A single arginine supplies the only positive charge in a site made mostly of leucines and phenylalanines. The site belongs to the target, a SpoVG family protein from Devosia, and the binder is a nanobody of 124 residues.

Target sequence, possibly one domain of the protein: MRVIQTHLMAPSGHRTGHTCLGFFDLELSSNVRLYKIALLRMRDGRFRSVAPYAGKNLAATFSPALAERITALALDAFGEHAHAA

Starting nanobody: QVQLVESGGGLVQAGGSLRLSCAASERISSLKVFGWFRQAPGKEREFVAAIYLVFNLADYADSVKGRFTISRDNNKNTISLQMNSLKPEDTAVYYCAAAKRILLRLDPEKFDHWGQGTQVTVSS

This is the structural model for those sequences.
Amino acid sequence: MRVIQTHLMAPSGHRTGHTCLGFFDLELSSNVRLYKIALLRMRDGRFRSVAPYAGKNLAATFSPALAERITALALDAFGEHAHAA
Amino acid sequence: QVQLVESGGGLVQAGGSLRLSCAASERISSLKVFGWFRQAPGKEREFVAAIYLVFNLADYADSVKGRFTISRDNNKNTISLQMNSLKPEDTAVYYCAAAKRILLRLDPEKFDHWGQGTQVTVSS
Repeated sequence: MRVIQTHLMAPSGHRTGHTCLGFFDLELSSNVRLYKIALLRMRDGRFRSVAPYAGKNLAATFSPALAERITALALDAFGEHAHAA
Repeated sequence: QVQLVESGGGLVQAGGSLRLSCAASERISSLKVFGWFRQAPGKEREFVAAIYLVFNLADYADSVKGRFTISRDNNKNTISLQMNSLKPEDTAVYYCAAAKRILLRLDPEKFDHWGQGTQVTVSS
């Protein structure tokens, strides 16, 4: 499981009352790639990763353990790719 | 190796202000998270404030919210902590800490680099 690329956003973007920090693409496995996963800063101070909407529904949801792993990888990738900012 | 040096500590009356600074031997843009921690005599080191540089995002302990402000000073390659409305309970040694990766949790154990500390004393 690895992050393919990141896109950092201005902090003013939010969709659910949380702050959107950016988006990333994820290779979940050799057979599955997910695109445009949002990295959020929650009001309680946690980071979360949320799949995009497909119409009215989320395109995917993650178990708590998988979501934590995905978020940790996203934070590492954003740290590596944002050095020029 | 990254070296961190704190400055700006001292003695101040309750209700007063101090500005702490943390200078880094590397450019601060190469570090991902800066934190301020403090330790009073006989107590464990506790979190005060952190800044995630890539997001320009600050986080604070509840006990200091609204009184303390962490900020980046690009002109001086430093991270500062402005401490206003100081209370005797704020008396401690203040430590600057840094990490080369973004931390999911701001535990002291997760920070890679530490300063030697600066004393802040708030008198009644």

Every structure and binding outcome here is a computer prediction, and none has been measured.

The nanobody starts with all three binding loops engaged. In CDR1, K32 touches target G79 and hydrogen-bonds to its backbone. CDR2 presents Y52, V54, F55 and L57, while its D59 forms a salt bridge with that arginine, target R41. In CDR3, I102 and L104 rest against target L75, and R105 pairs with target E68. Each trial makes one change to the current lead, the best nanobody so far.

Q: What does V54F, which puts an aromatic ring into CDR2, do to the starting design?

A: It is predicted to be harmful. Valine rests against target A82, whereas with phenylalanine the complex cannot be modelled reliably. The ring may need more room than this spot offers.

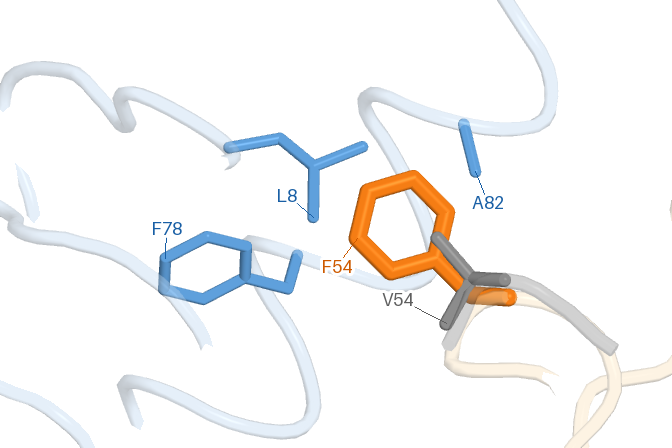
V54F near target L8, F78 and A82, with the old side chain gray, the new one orange and target residues blue. Dashes in these pictures mark polar contacts in a single prediction; the text counts only contacts that most of the models share.

Q: How does a ring fare in CDR3, with I102Y?

A: This trial comes out behind in the prediction. Isoleucine lies against target L75 and G79, and the tyrosine variant has no dependable placement. Glycine lets a partner approach the backbone closely, and a long, rigid ring may fit poorly there.

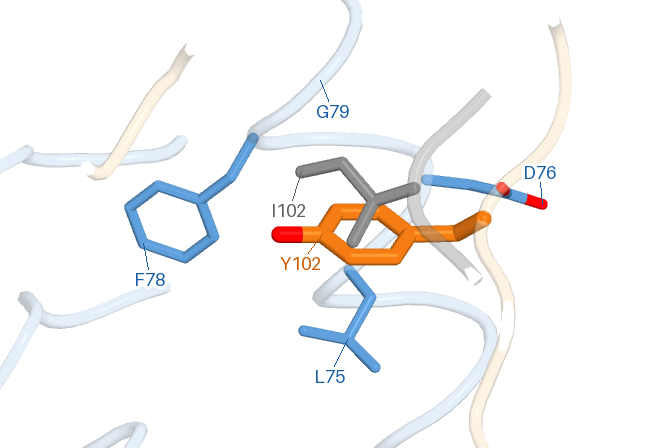
I102Y beside target L75, D76, F78 and G79.

Q: What about a negative charge at the same position, I102E?

A: The change is computed to be unfavorable. Isoleucine's contacts with target L75 and G79 give way to an uncertain arrangement. Plausibly, a carboxylate is costly to strip of water beside a leucine, and nearby target D76 could repel it.

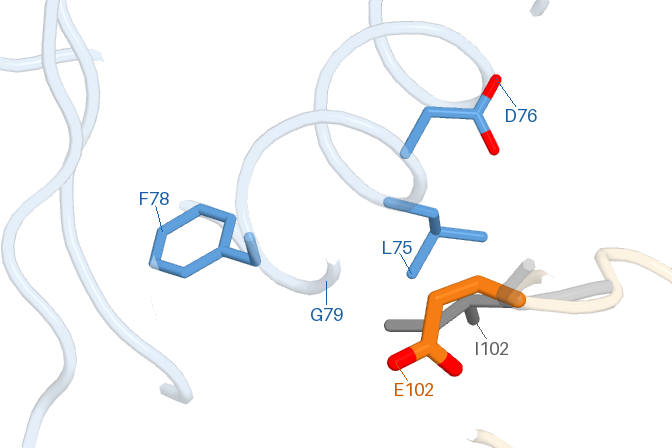
I102E with target L75, D76, F78 and G79.

Q: What happens when Y52K trades a CDR2 ring for a flexible, positive chain?

A: The design falls far behind in the prediction. Tyrosine leans on target F47, and no trustworthy complex emerges with lysine. Lysine lacks a flat face to offer that ring, and its charge may sit badly near target R41.

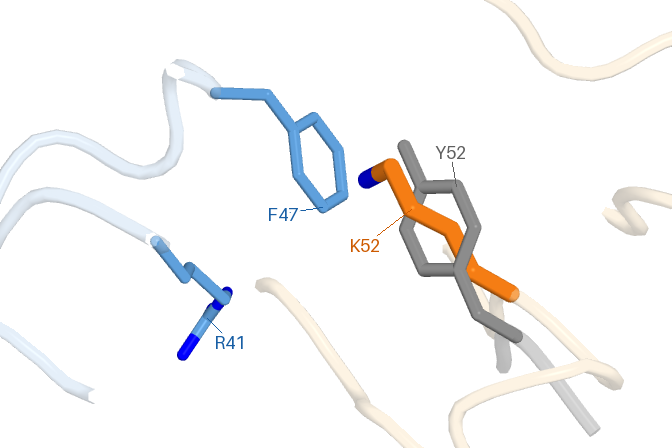
Y52K near target R41 and F47.

Q: F55Y adds one hydroxyl to CDR2. What is its effect?

A: It is predicted to be very harmful. Binder F55 nestles among target L8, L21, L39, F47, L75 and F78, but the tyrosine variant cannot be placed with confidence. In such an oily pocket, a hydroxyl would probably give up water without finding a hydrogen-bond partner.

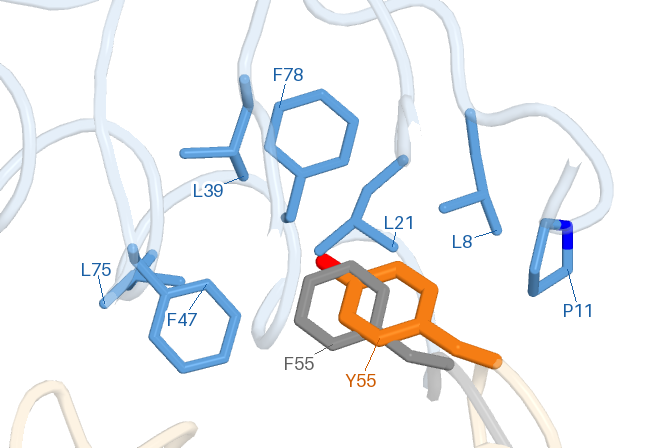
F55Y among target L8, P11, L21, L39, F47, L75 and F78.

Q: How does Y52R compare with the current lead?

A: It comes out about level in the prediction and is not kept. Arginine touches target F47 as tyrosine does, though it brings a like charge near target R41. Binder K32 loses its hydrogen bond to target G79, and binder F55 its contact with target F47. Since arginine is tolerated where lysine is not, a flat group seems to matter more than charge here.

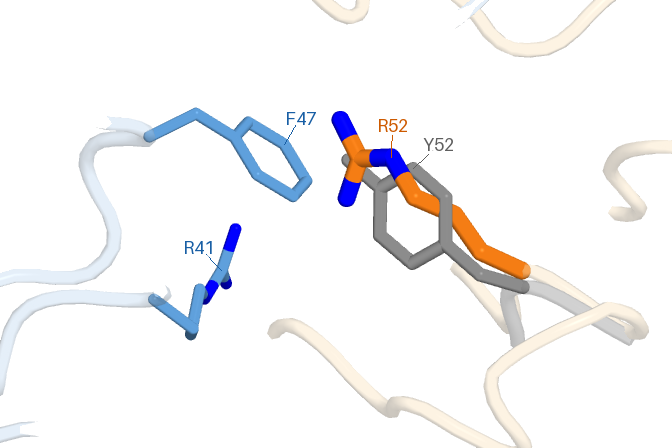
Y52R alongside target R41 and F47.

Q: What follows from F55L, which stays hydrophobic but drops the ring?

A: This is computed to be strongly unfavorable. Phenylalanine spans the pocket from target L8 to F78, while leucine leaves the binding arrangement unresolved. Oiliness alone appears insufficient.

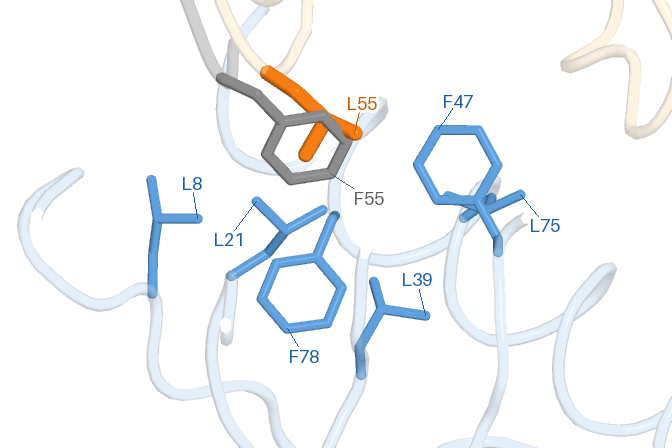
F55L amid target L8, L21, L39, F47, L75 and F78.

Q: And the compact, branched side chain of F55V?

A: It too lands far behind in the prediction. No reliable fit replaces phenylalanine's pocket contacts. Valine branches next to the backbone and probably cannot reach the target leucines that the ring touches.

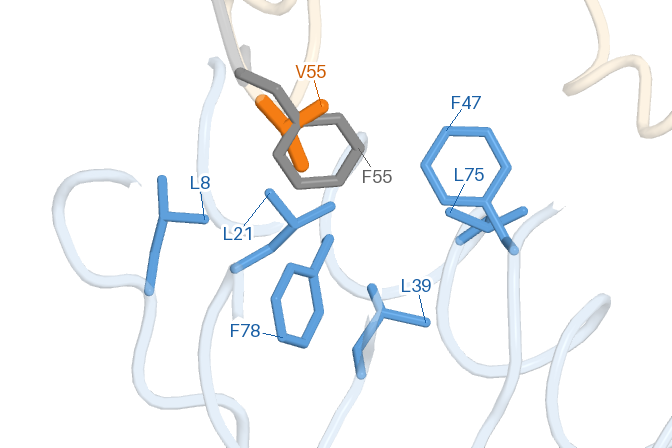
F55V with target L8, L21, L39, F47, L75 and F78.

Q: L57I moves a branch point in CDR2. Does that register?

A: The change is predicted to be harmless, with no real gain, so leucine stays. Both isomers lie against target R41. An arginine has a hydrocarbon stem below its charged tip, which either could plausibly cover.

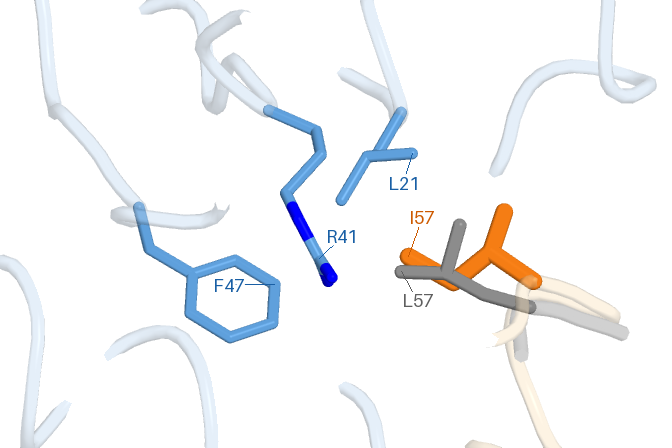
L57I next to target L21, R41 and F47.

Q: What does the double ring of V54W bring?

A: A large setback is predicted. Valine's contact with target A82 is exchanged for a complex too uncertain to interpret. Phenylalanine is unfavorable here and the larger tryptophan more so, which suggests limited space.

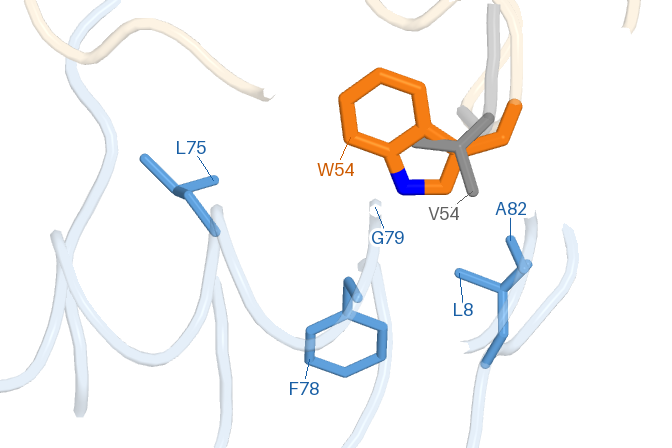
V54W near target L8, L75, F78, G79 and A82.

Q: What if L104S makes a CDR3 residue small and polar?

A: It is predicted to be helpful, and this design becomes the current lead. Leucine presses on target L75, whereas serine only grazes target F47 and L75. The contacts alone do not explain the gain, though less bulk may let the loop settle more comfortably.

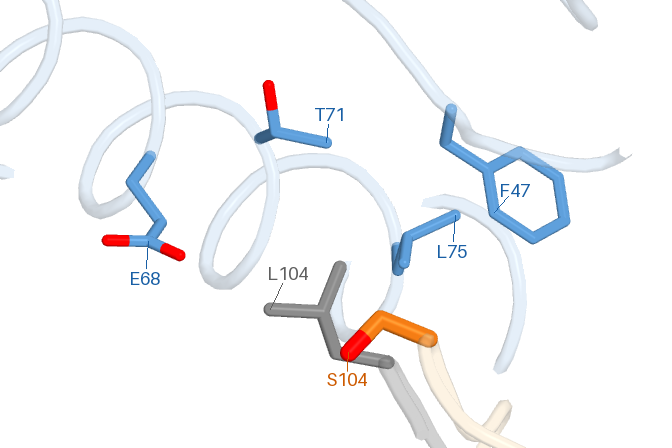
L104S with target F47, E68, T71 and L75.

Q: With serine at 104 carried forward, how does S29F in CDR1 do?

A: It is computed to be neutral and is left out. Serine hardly reaches target H83, while phenylalanine rests against it. That histidine is near the end of the target sequence, where a possibly mobile chain may make extra contact worth little.

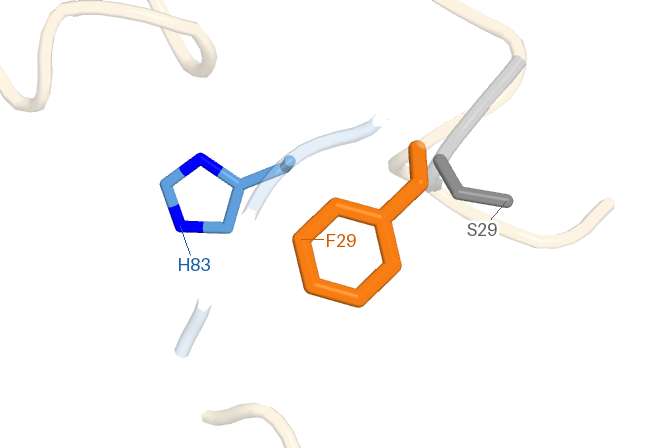
S29F beside target H83.

Q: What comes of removing a hydroxyl with S104A?

A: Alanine comes out ahead in the prediction and enters the current lead. Like serine, it only brushes target F47 and L75, and it adds a faint touch on target G45. A methyl group may suit these nonpolar neighbours better while keeping the position small.

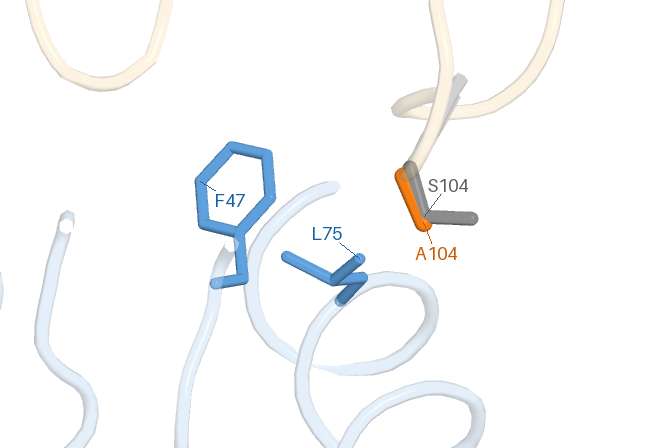
S104A near target F47 and L75.

Q: How does the current lead respond to the isomer swap I102L?

A: The prediction is essentially unchanged, and the swap is not adopted. Isoleucine now touches target L75, F78 and G79, and so does leucine. The exact branching seems unimportant.

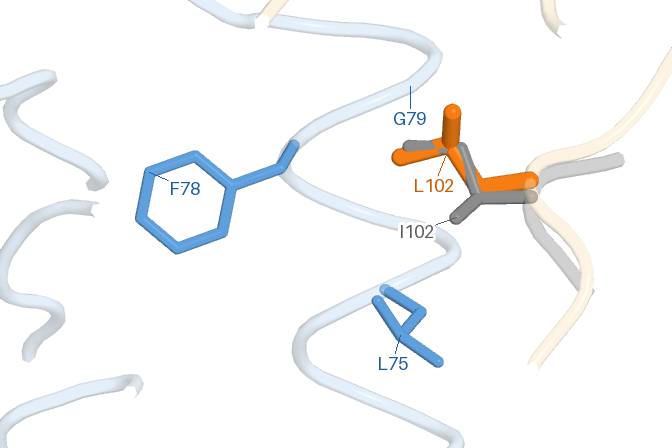
I102L against target L75, F78 and G79.

Q: What is the result of A104Y, which replaces a methyl with a large aromatic side chain?

A: It is computed to be unfavorable, so alanine stays. Tyrosine makes firm contact with target L75, which alanine only skims, but binder I102 loses its contact with target F78. Bulk at 104 may displace the rest of the loop, in keeping with the gain from removing leucine.

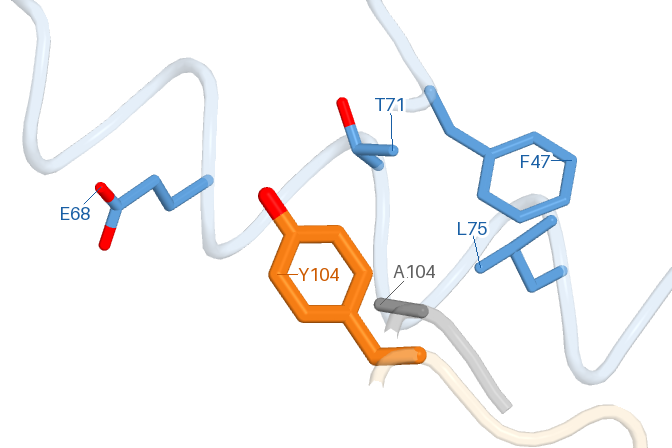
A104Y with target F47, E68, T71 and L75.

Q: I102N puts a neutral amide in place of a hydrocarbon. Where does that leave the design?

A: The change is computed to be favorable and joins A104 in the current lead. Isoleucine simply rests on target L75, F78 and G79. Asparagine keeps the L75 contact and hydrogen-bonds to the backbone of target L75 and F78. A short, uncharged amide seems to suit this backbone in a way that glutamate and tyrosine do not.

The surroundings shift too, and may share in the gain. Binder K32 trades its contact with target G79 for a salt bridge to target E80, binder V54 moves from target A82 to F78 and G79, and binder F55 loses contact with target F47.

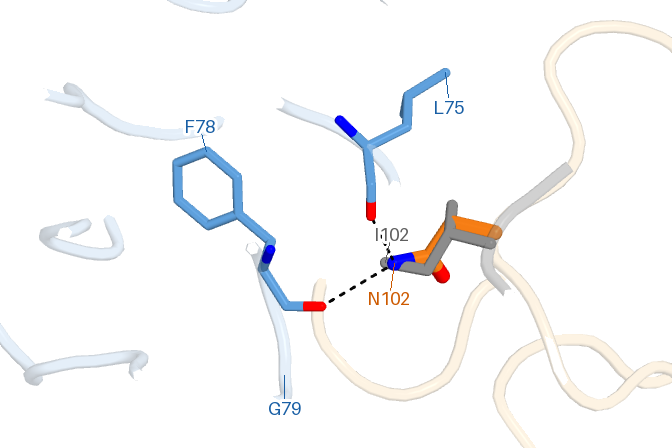
I102N beside target L75, F78 and G79.

Q: What does the smaller ring of Y52H do in CDR2?

A: It is predicted to be harmless but no improvement, and tyrosine remains. Histidine keeps the contact with target F47. Binder K32 regains target G79 and binder F55 regains target F47, while binder L57 loses F47. Once more, a flat side chain appears adequate at 52.

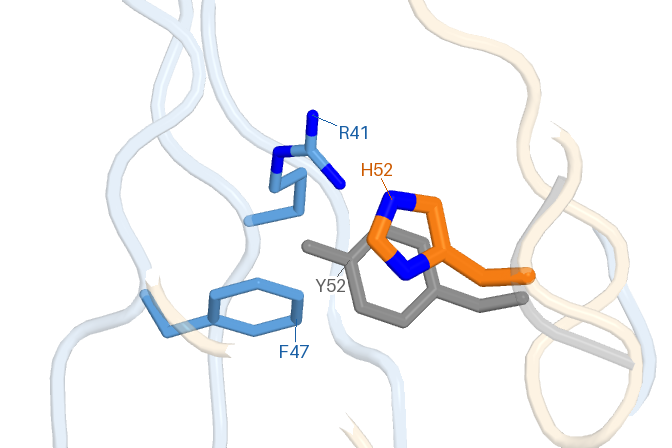
Y52H with target R41 and F47.

Q: How does the positive charge of L57K play out?

A: It is predicted to be severely harmful. In the current lead, leucine lies against target L21, R41 and F47, and the lysine variant yields no credible arrangement. The likely cost is poorer nonpolar packing combined with repulsion from that arginine.

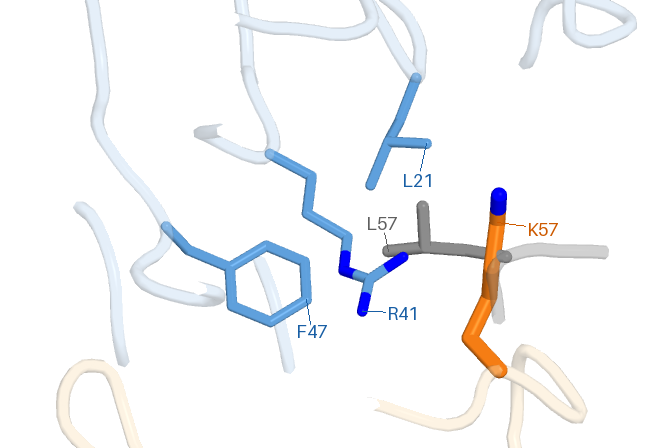
L57K near target L21, R41 and F47.

Q: What about F55M, with its long, flexible, nonpolar chain?

A: Methionine comes out far behind in the prediction. Phenylalanine here touches target L8, L21, L39 and F78, while the variant's placement is unreliable. A pliable chain apparently cannot stand in for the broad, rigid ring.

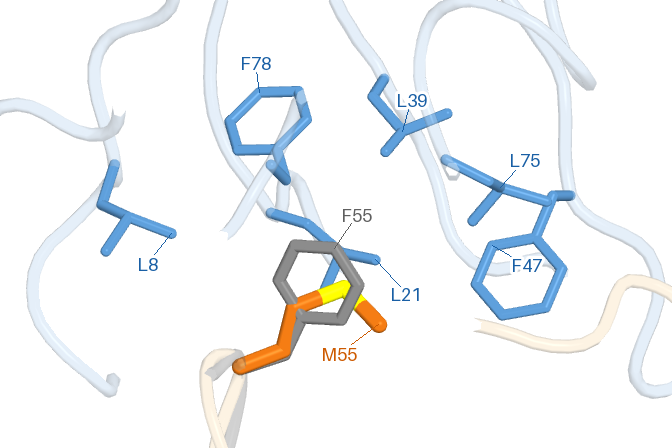
F55M laid onto the earlier design's pose, with target L8, L21, L39, F47, L75 and F78.

The best design overall is I102N+L104A, with position 104 reached by way of serine. It comes out far ahead of the start in the prediction, and its interface is modelled with moderate confidence.

Final nanobody: QVQLVESGGGLVQAGGSLRLSCAASERISSLKVFGWFRQAPGKEREFVAAIYLVFNLADYADSVKGRFTISRDNNKNTISLQMNSLKPEDTAVYYCAAAKRNLARLDPEKFDHWGQGTQVTVSS

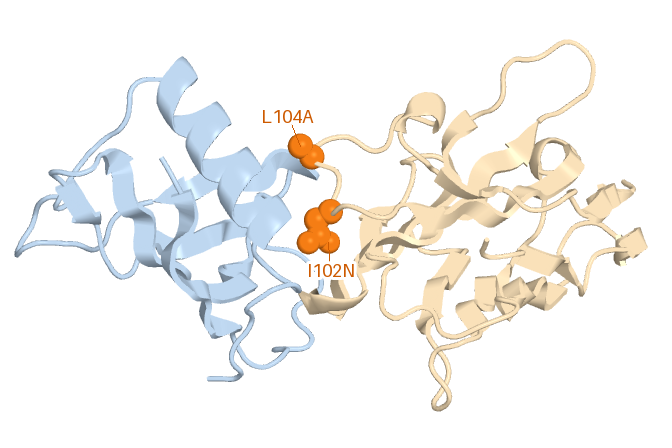
The whole final complex, with the target pale blue, the binder pale orange and the side chains that differ from the start as orange spheres.

Against this target, the predictions favor phenylalanine at binder position 55, seated among target L8, L21, L39 and F78. Around it they favor a flat side chain at 52 against target F47 (tyrosine, histidine or arginine), a compact valine at 54, and leucine or isoleucine at 57 beside target R41. In CDR3 they prefer asparagine at 102, bonded to the backbone of target L75 and F78, and a small residue at 104, with alanine the best of those tried. Salt bridges complete the modelled interface, joining binder K32, D59 and R101 to target E80, R41 and D76 respectively, although no trial tests them directly.

The predictions disfavor tyrosine or a ringless side chain at 55, lysine at 52 or 57, glutamate at 102, and large rings at 54, 102 or 104.